# Design review: a minibinder against an IS110-like transposase domain

The surface under review was a largely helical face of the transposase IS110-like N-terminal domain-containing protein from Pseudomonadota. It mixed aliphatic and aromatic side chains with hydrogen-bonding groups and positively charged lysines, and the starting design, a helical minibinder of 90 residues, covered it with its first and fourth helices. All structures and outcomes described here were computed, and none was measured in an experiment.

Target sequence: MYRTKVGVDLAKNIIQVCTLHGKKVTSNVGMSTVEFSLWLAKSKPVTVAFEACSTSNYWYQQAIKAGHDARLISAKLVKAVRQNQKTDKNDALAIAQTLFLPEVSFINGKNIEQQQLQSIQRLRELAIKSQNASQKQIVSLLLELNIRLPNT

Starting binder: GAARRARAERIAERLERQISDGIIDVAAAIRKVGGDQAKREQIARDFASSKQKQAIMDTFNELAAVIGSNADPRDFERMLMSAIREVVDS

Predicted complex (target, then binder):
Amino acid sequence: MYRTKVGVDLAKNIIQVCTLHGKKVTSNVGMSTVEFSLWLAKSKPVTVAFEACSTSNYWYQQAIKAGHDARLISAKLVKAVRQNQKTDKNDALAIAQTLFLPEVSFINGKNIEQQQLQSIQRLRELAIKSQNASQKQIVSLLLELNIRLPNT
Amino acid sequence: GAARRARAERIAERLERQISDGIIDVAAAIRKVGGDQAKREQIARDFASSKQKQAIMDTFNELAAVIGSNADPRDFERMLMSAIREVVDS
């Protein structure tokens, strides 16, 4: 593991990135997907943790591709560590804090395959139930591309 | 209507994924060549003429057409290439 540890919460509309240097929180900021991609691409190698879910496998693999020490953490373990209200910032912090636990059970390739199958079943259920997920967030992402990369 | 909105969202999700793929693929290539500036510049040029970049541009144009946007694809392309430049220069 690197000394710099990062917890990433993949919320619907925002990627929350909590950075710990040693045990000190040095930042806890929200990012768009493009901002997070650039952050992964430009940052020196760090240990980056994601809570295992249907969307985290993609970013886990992207972080590995960018040269980071990426980890998938079970939702059960993250819940056990979280001590504050369930917010994006607190969730990202809890994810980062799991990296300090001795003998942390990280999800391996076999577990990822099994969770991908469960995630496909979960996606079918969500697609039936929540058709009105905030569609404006995708348009907002395109606006963030325009804002993030000024035309000056 | 609702069908047009759903299609726009699928295209936008595809675009988001394609942009993220491009950024990270360039980052991986940059990591392999390290500080060799000539090879870094070649990676930028290769992306600029790649099928991957053209697929991103095609998806942007498809989205703009579906939502009726007058957005200039040249402005989007400059934004995309600025992001790639940040990676190359990192």

In the starting model, binder helix 1 lay across target S37, L38, L40 and A41 and the stretch from Y58 to G67, with its early turns against target I138 and L141. Binder helix 4 met target L38, A41 and K42, as well as L145, N146 and L149.

## Mutant 1: S20A

Binder S20, in helix 1, hydrogen-bonded to target S37 and rested against Y58. With alanine in its place, predicted affinity seemed about the same as that of the starting design, which remained the current lead.

A20 lay against target W59, and binder D21 gained packing on target Y58. The new nonpolar contact may have offset the loss of the hydroxyl in this background.

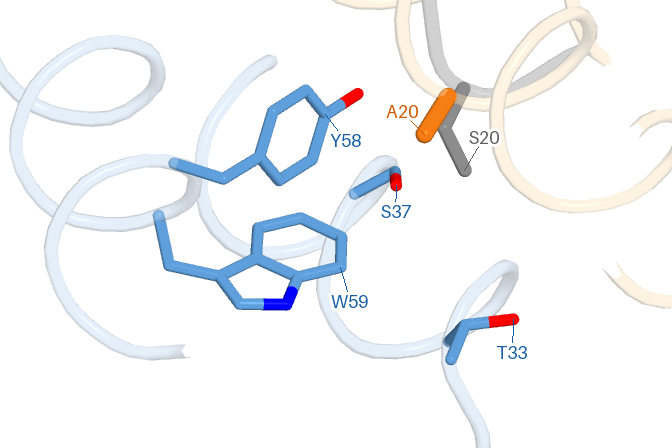
S20A is shown with target T33, S37, Y58 and W59, with the old side chain in gray, the new one in orange and target residues in blue. In every panel, a dashed line is a polar contact in that particular model; the discussion ignores those that don't recur across predictions.

## Mutant 2: R5E

Binder R5, early in helix 1, only grazed target Q135. Under the R5E charge reversal, interaction with the target was predicted to be favored, and this mutant became the current lead.

E5 brushed target Q131 and S134, while binder E86 lost its packing against target K42. These contacts did not explain the gain. Glutamate near the start of a helix generally suits the helix dipole, so the benefit may have arisen within the binder.

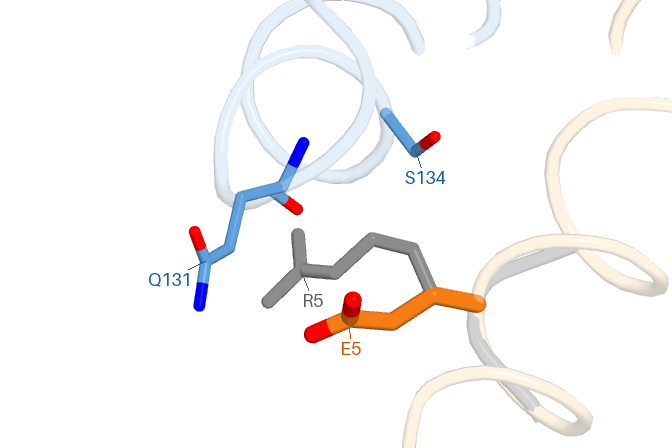
R5E is shown with target Q131 and S134, the old binder laid onto the new pose.

## Mutant 3: D21G

This edit removed the side chain of binder D21, in helix 1, which hydrogen-bonded to target Y58 and Q62. Relative to the current lead, modelled affinity was sharply lowered, and the edit was dropped.

The mutant could not be placed on the target with confidence. Glycine both removed a hydrogen-bond acceptor and introduced a flexible residue into a helix, and either effect could have contributed.

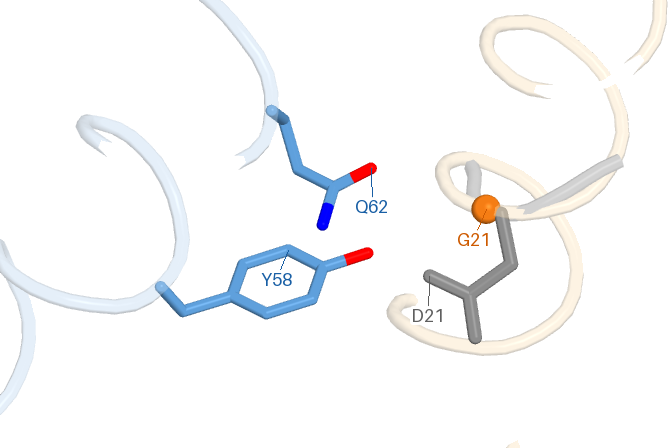
D21G is shown with target Y58 and Q62.

## Mutant 4: N70Q

Binder N70 sat in a loop and made glancing contact with target P150. Glutamine kept its amide on a longer side chain. All told, the mutant was predicted to bind more weakly than the current lead and was set aside.

Q70 had no consistent contact with the target. So faint a lost contact hardly accounted for the result, though asparagine may have suited the shape of the loop better.

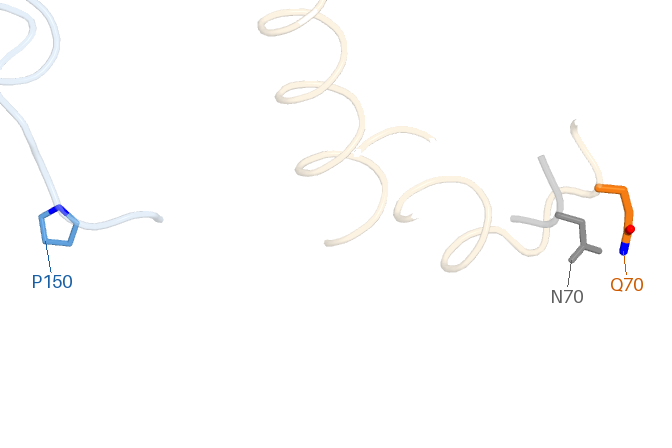
N70Q is shown with target P150.

## Mutant 5: E86M

Binder E86, in helix 4, lay against target L38 and formed a salt bridge with K42. The prediction marked E86M as probably a worse binder than the current lead, so glutamate stayed.

M86 packed against target L38 and K42 but had no charge to pair with the lysine. Binder E16 also lost its hydrogen bond and packing with target T33. Nonpolar contact was apparently a poor substitute for complementary charge here.

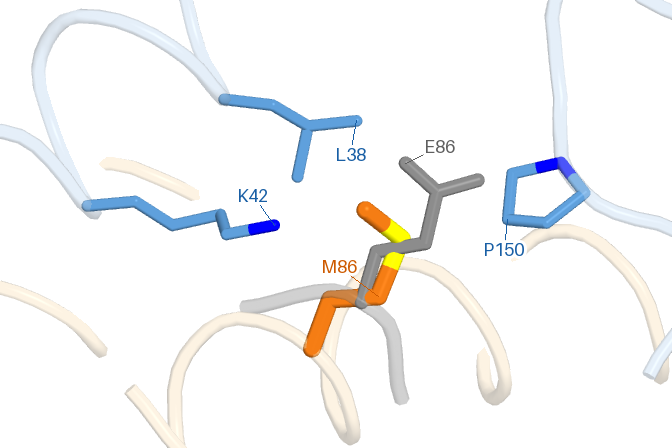
E86M is shown with target L38, K42 and P150.

## Mutant 6: D72T

Binder D72, a loop residue, just reached target P150. No appreciable effect on affinity was expected from its replacement by threonine, and the current lead was unchanged.

T72 made no lasting target contact, and binder D21 lost its hydrogen bond to target Q62. This suggested that neither the light touch on P150 nor that particular bond was essential.

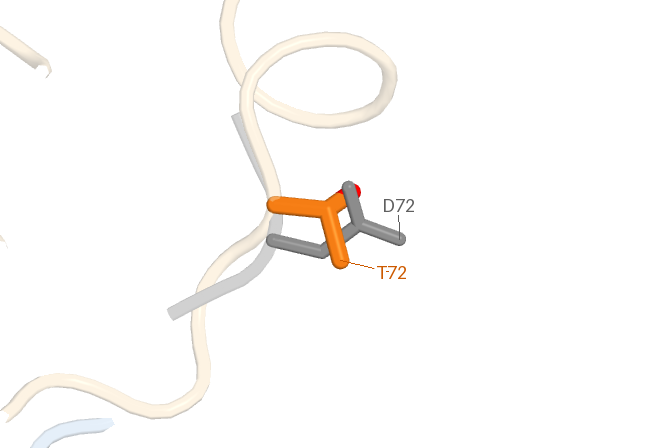
D72T is shown with no target residue near enough to be drawn.

## Mutant 7: A83L

Binder A83, in helix 4, set its methyl group against target L38. With leucine there, computed affinity appeared higher than that of the current lead, and A83L was carried forward alongside R5E.

L83 kept the contact with target L38 and also reached V34, while binder S20 stopped packing against target Y58. The larger side chain probably covered a hydrophobic patch that alanine was too short to span.

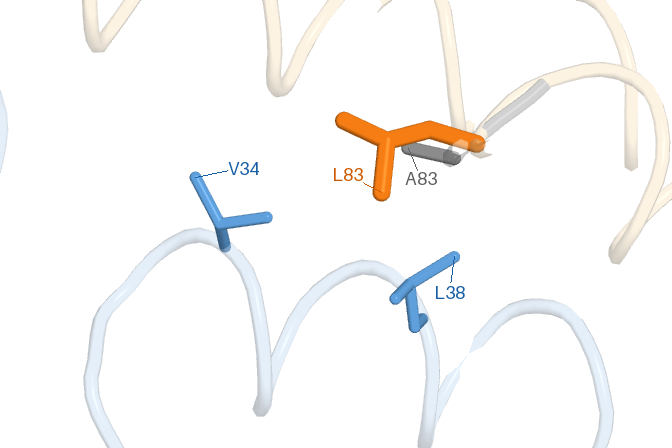
A83L is shown with target V34 and L38.

## Mutant 8: S20A

In the R5E/A83L background, binder S20 still hydrogen-bonded to target S37. Under S20A, the modelled interaction was disfavored relative to the current lead, and serine was retained.

The binder shifted on the target, leaving A20 only loosely in touch with target T33, S37, Y58, W59 and Q62. Unlike in mutant 1, alanine found no firm packing, and the lost hydrogen bond seemingly went uncompensated.

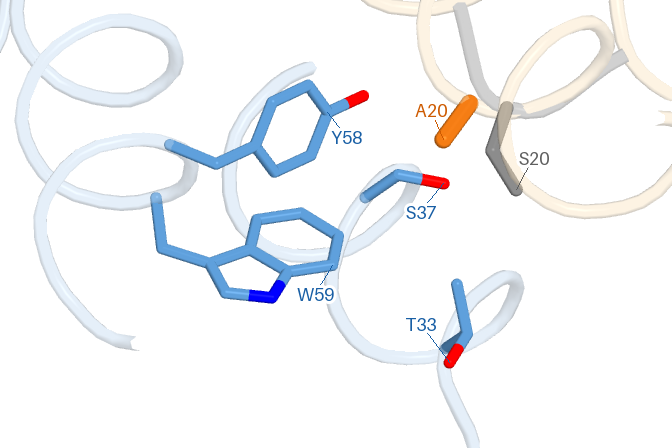
S20A is shown with target T33, S37, Y58 and W59.

## Mutant 9: S20V/D25I/R31S

These edits all fell in binder helix 1, where S20 hydrogen-bonded to target S37, D25 formed a salt bridge with target K65, and R31 lay against target A66 and G67. Relative to the current lead, predicted affinity was greatly lowered, and none of the edits was kept.

No reliable pose emerged. The set removed a hydroxyl, a negative charge and a long basic side chain, while adding beta-branched residues that may have fitted poorly. The loss could not be assigned to any single edit.

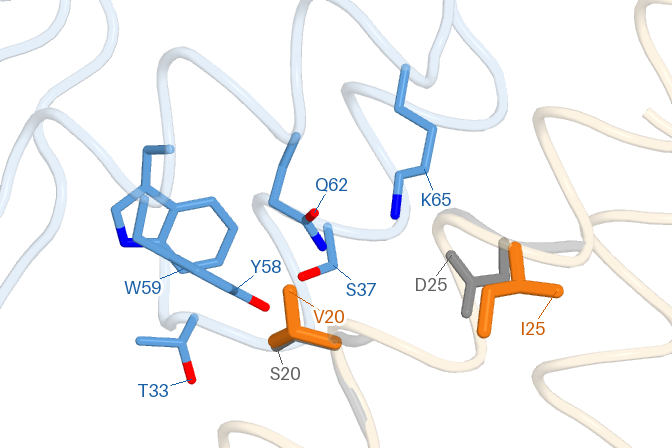
S20V and D25I are shown with target T33, S37, Y58, W59, Q62 and K65, the mutant laid onto the earlier design's pose.

## Mutant 10: I67T

Binder I67, in helix 3, packed against target L149. On balance, the threonine mutant was computed to bind more weakly than the current lead, so isoleucine remained.

T67 rested on target P150 instead, and the pose moved. Threonine is branched like isoleucine but smaller and polar, which probably made it a poorer partner for leucine. It may also have disturbed packing within the binder.

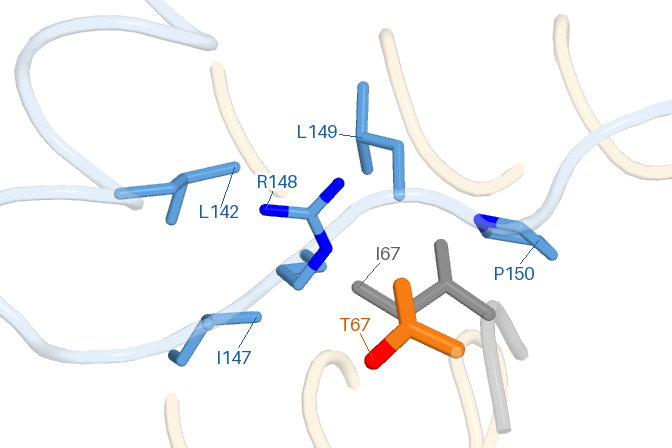
I67T is shown with target L142, I147, R148, L149 and P150.

## Mutant 11: A2E/M79G/L83K

Binder A2, in helix 1, had no stable target contact. In helix 4, M79 lay against target L145 and N146, and L83 covered target V34 and L38. The combination was predicted to be probably a better binder, and it became the current lead with all three edits.

Neither E2 nor G79 held a contact with the target, whereas K83 still packed against target V34 and L38, presumably through the hydrocarbon part of its side chain. The contacts offered no clear reason for the gain, and no mutant separated the contributions of these edits.

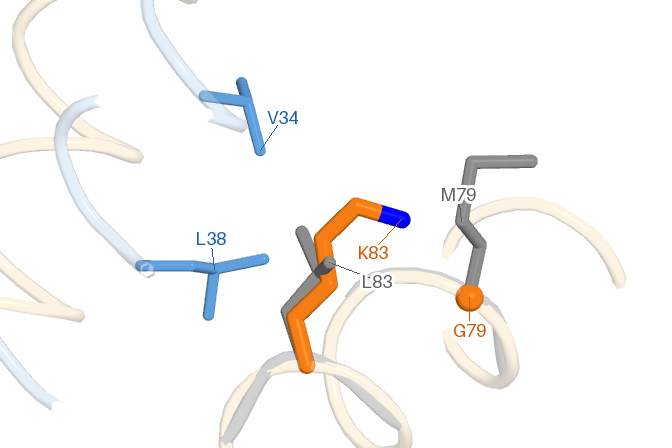
L83K and M79G are shown with target V34 and L38, the old binder laid onto the new pose.

## Mutant 12: E16G

Binder E16, in helix 1, by now only skimmed target T33. The predicted effect of E16G on affinity was detrimental, and the current lead stood.

G16 had no persistent target contact, and the binder changed position. Because the original contact was so light, a plausible cause was that glycine loosened the helix just ahead of binder R17, S20 and D21.

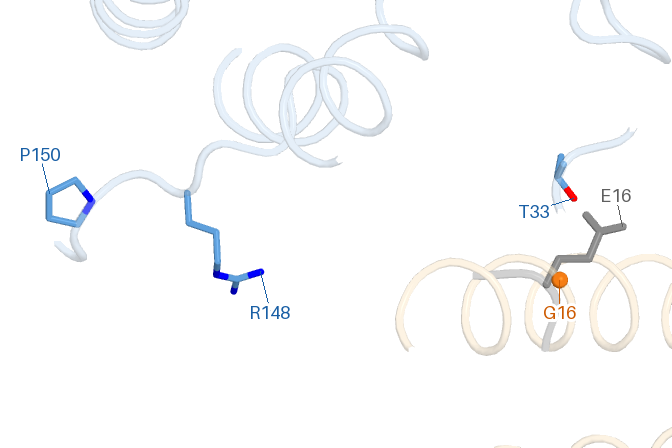
E16G is shown with target T33, R148 and P150.

## Mutant 13: S20A

In the current lead, binder S20 hydrogen-bonded to target S37 and now also packed against W59. With alanine substituted, modelled affinity seemed lower, and the edit was not kept.

A20 lay against target Y58 and W59 but could not bond to S37. Aromatic packing apparently failed to make up for the hydroxyl this time. Read with mutants 1 and 8, the result suggested that the cost of an edit depended on the rest of the binder.

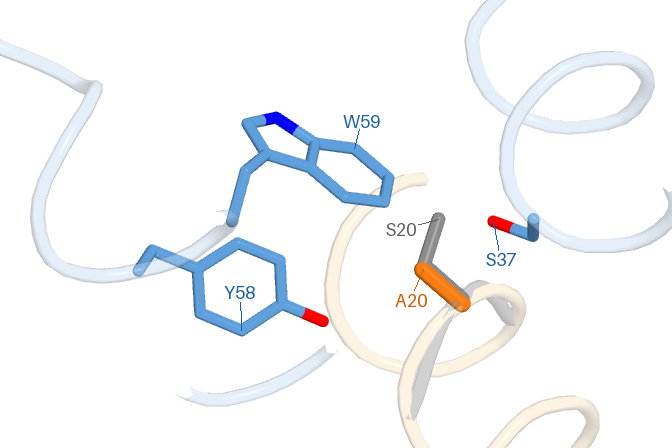
S20A is shown with target S37, Y58 and W59, the old binder laid onto the new pose.

## Mutant 14: R31M

Binder R31, late in helix 1, hydrogen-bonded to the backbone of target A66 and lay against G67. Under R31M, interaction was predicted to be strongly disfavored, and the current lead kept its arginine.

The mutant's placement was too uncertain for contacts to be read. Target A66 sat at the end of a helix, where exposed backbone carbonyls tend to welcome a positively charged donor. Methionine offered length without charge or a side-chain donor, which probably explained the loss.

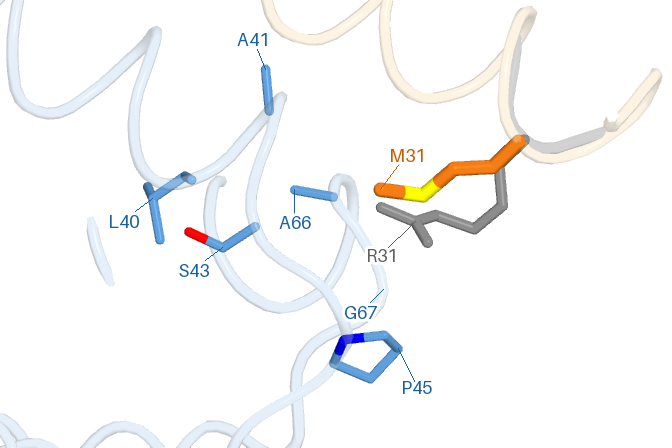
R31M is shown with target L40, A41, S43, P45, A66 and G67, the mutant laid onto the earlier design's pose.

## Mutant 15: E86R

This edit reversed the charge of binder E86, which packed against target K42 and formed a salt bridge with it. Relative to the current lead, computed affinity was much lower, and the edit was discarded.

R86 put a positive charge close to target K42, likely turning attraction into repulsion. That reading agreed with E86M, where removing the charge in an earlier background had carried a smaller predicted penalty.

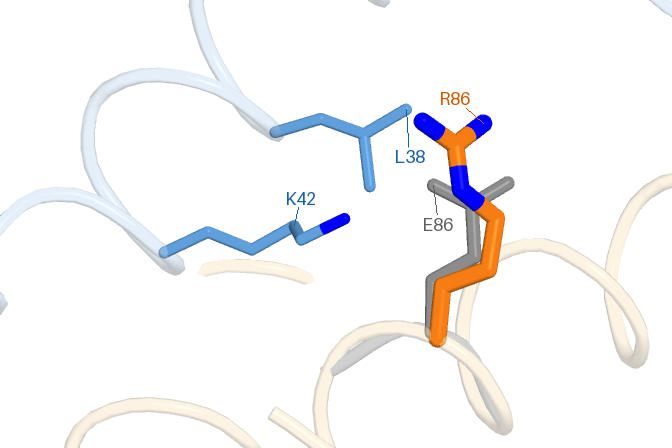
E86R is shown with target L38 and K42, the old binder laid onto the new pose.

## Mutant 16: S20A/N70D/S90N

Binder S20 bonded to target S37 and lay against W59. In the binder's loops, N70 had no regular target partner, and the terminal S90 rested on target K42. All told, the mutant was expected to bind far more weakly than the current lead and was not adopted.

A20 kept the packing on target W59 without the bond to S37, D70 grazed target P150, and N90 packed against target K42 and hydrogen-bonded to its backbone. S20A probably contributed, having been unfavorable alone in this background, but the contacts did not explain the larger loss, and neither N70D nor S90N was tested separately.

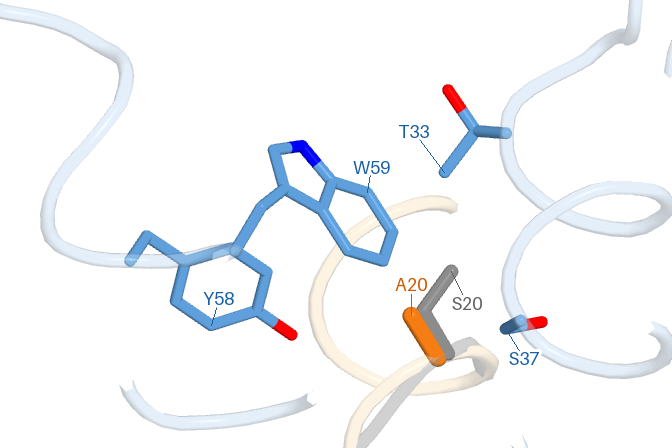
S20A is shown with target T33, S37, Y58 and W59, the old binder laid onto the new pose.

## The resulting design

The best design overall was mutant 11, which differed from the start by A2E/R5E/M79G/A83K, with position 83 having passed through leucine. It was predicted to bind far better than the starting design, and its interface was modelled with confidence. The initial packing on target I138, L141, L145, N146 and L149 no longer featured in that interface.

Final binder: GEAREARAERIAERLERQISDGIIDVAAAIRKVGGDQAKREQIARDFASSKQKQAIMDTFNELAAVIGSNADPRDFERGLMSKIREVVDS

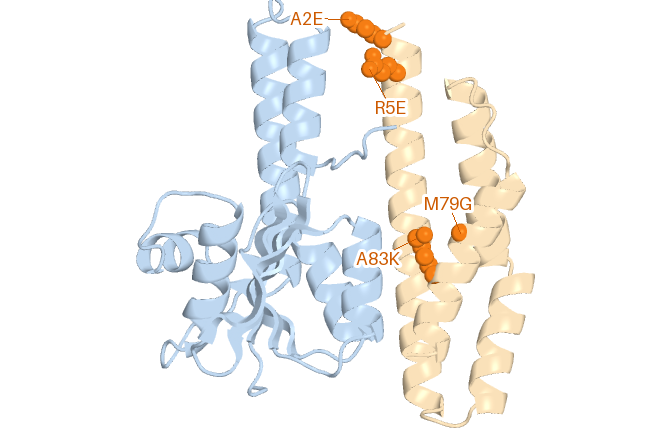
The whole final complex is shown with the target in pale blue, the binder in pale orange and the side chains that differ from the start as orange spheres.

## What this target wanted from a binder

The predictions favored specific polar partners along binder helix 1: serine at 20 for target S37, aspartate at 21 for target Y58 and Q62, and arginine at 31 for the backbone of target A66. Binder D25 paired with target K65, although it was never edited alone. Binder I23, I24, A27 and A28 supplied nonpolar packing between these, and R17 lay against target Y58, roles inferred from the models without any edit to test them.

On binder helix 4, the predictions favored a negative charge at 86 facing target K42, and a side chain at 83 long enough to cover target V34 and L38. Leucine helped on its own, whereas lysine was seen only in combination. Binder V87 and S90 completed the interface against target A41 and K42.

The predictions argued against glycine at binder positions 16 and 21, methionine at 31 or 86, and especially a positive charge at 86. They also disfavored I67T, N70Q and, in the later backgrounds, S20A, so an edit that looked neutral in one design was worth checking again in another.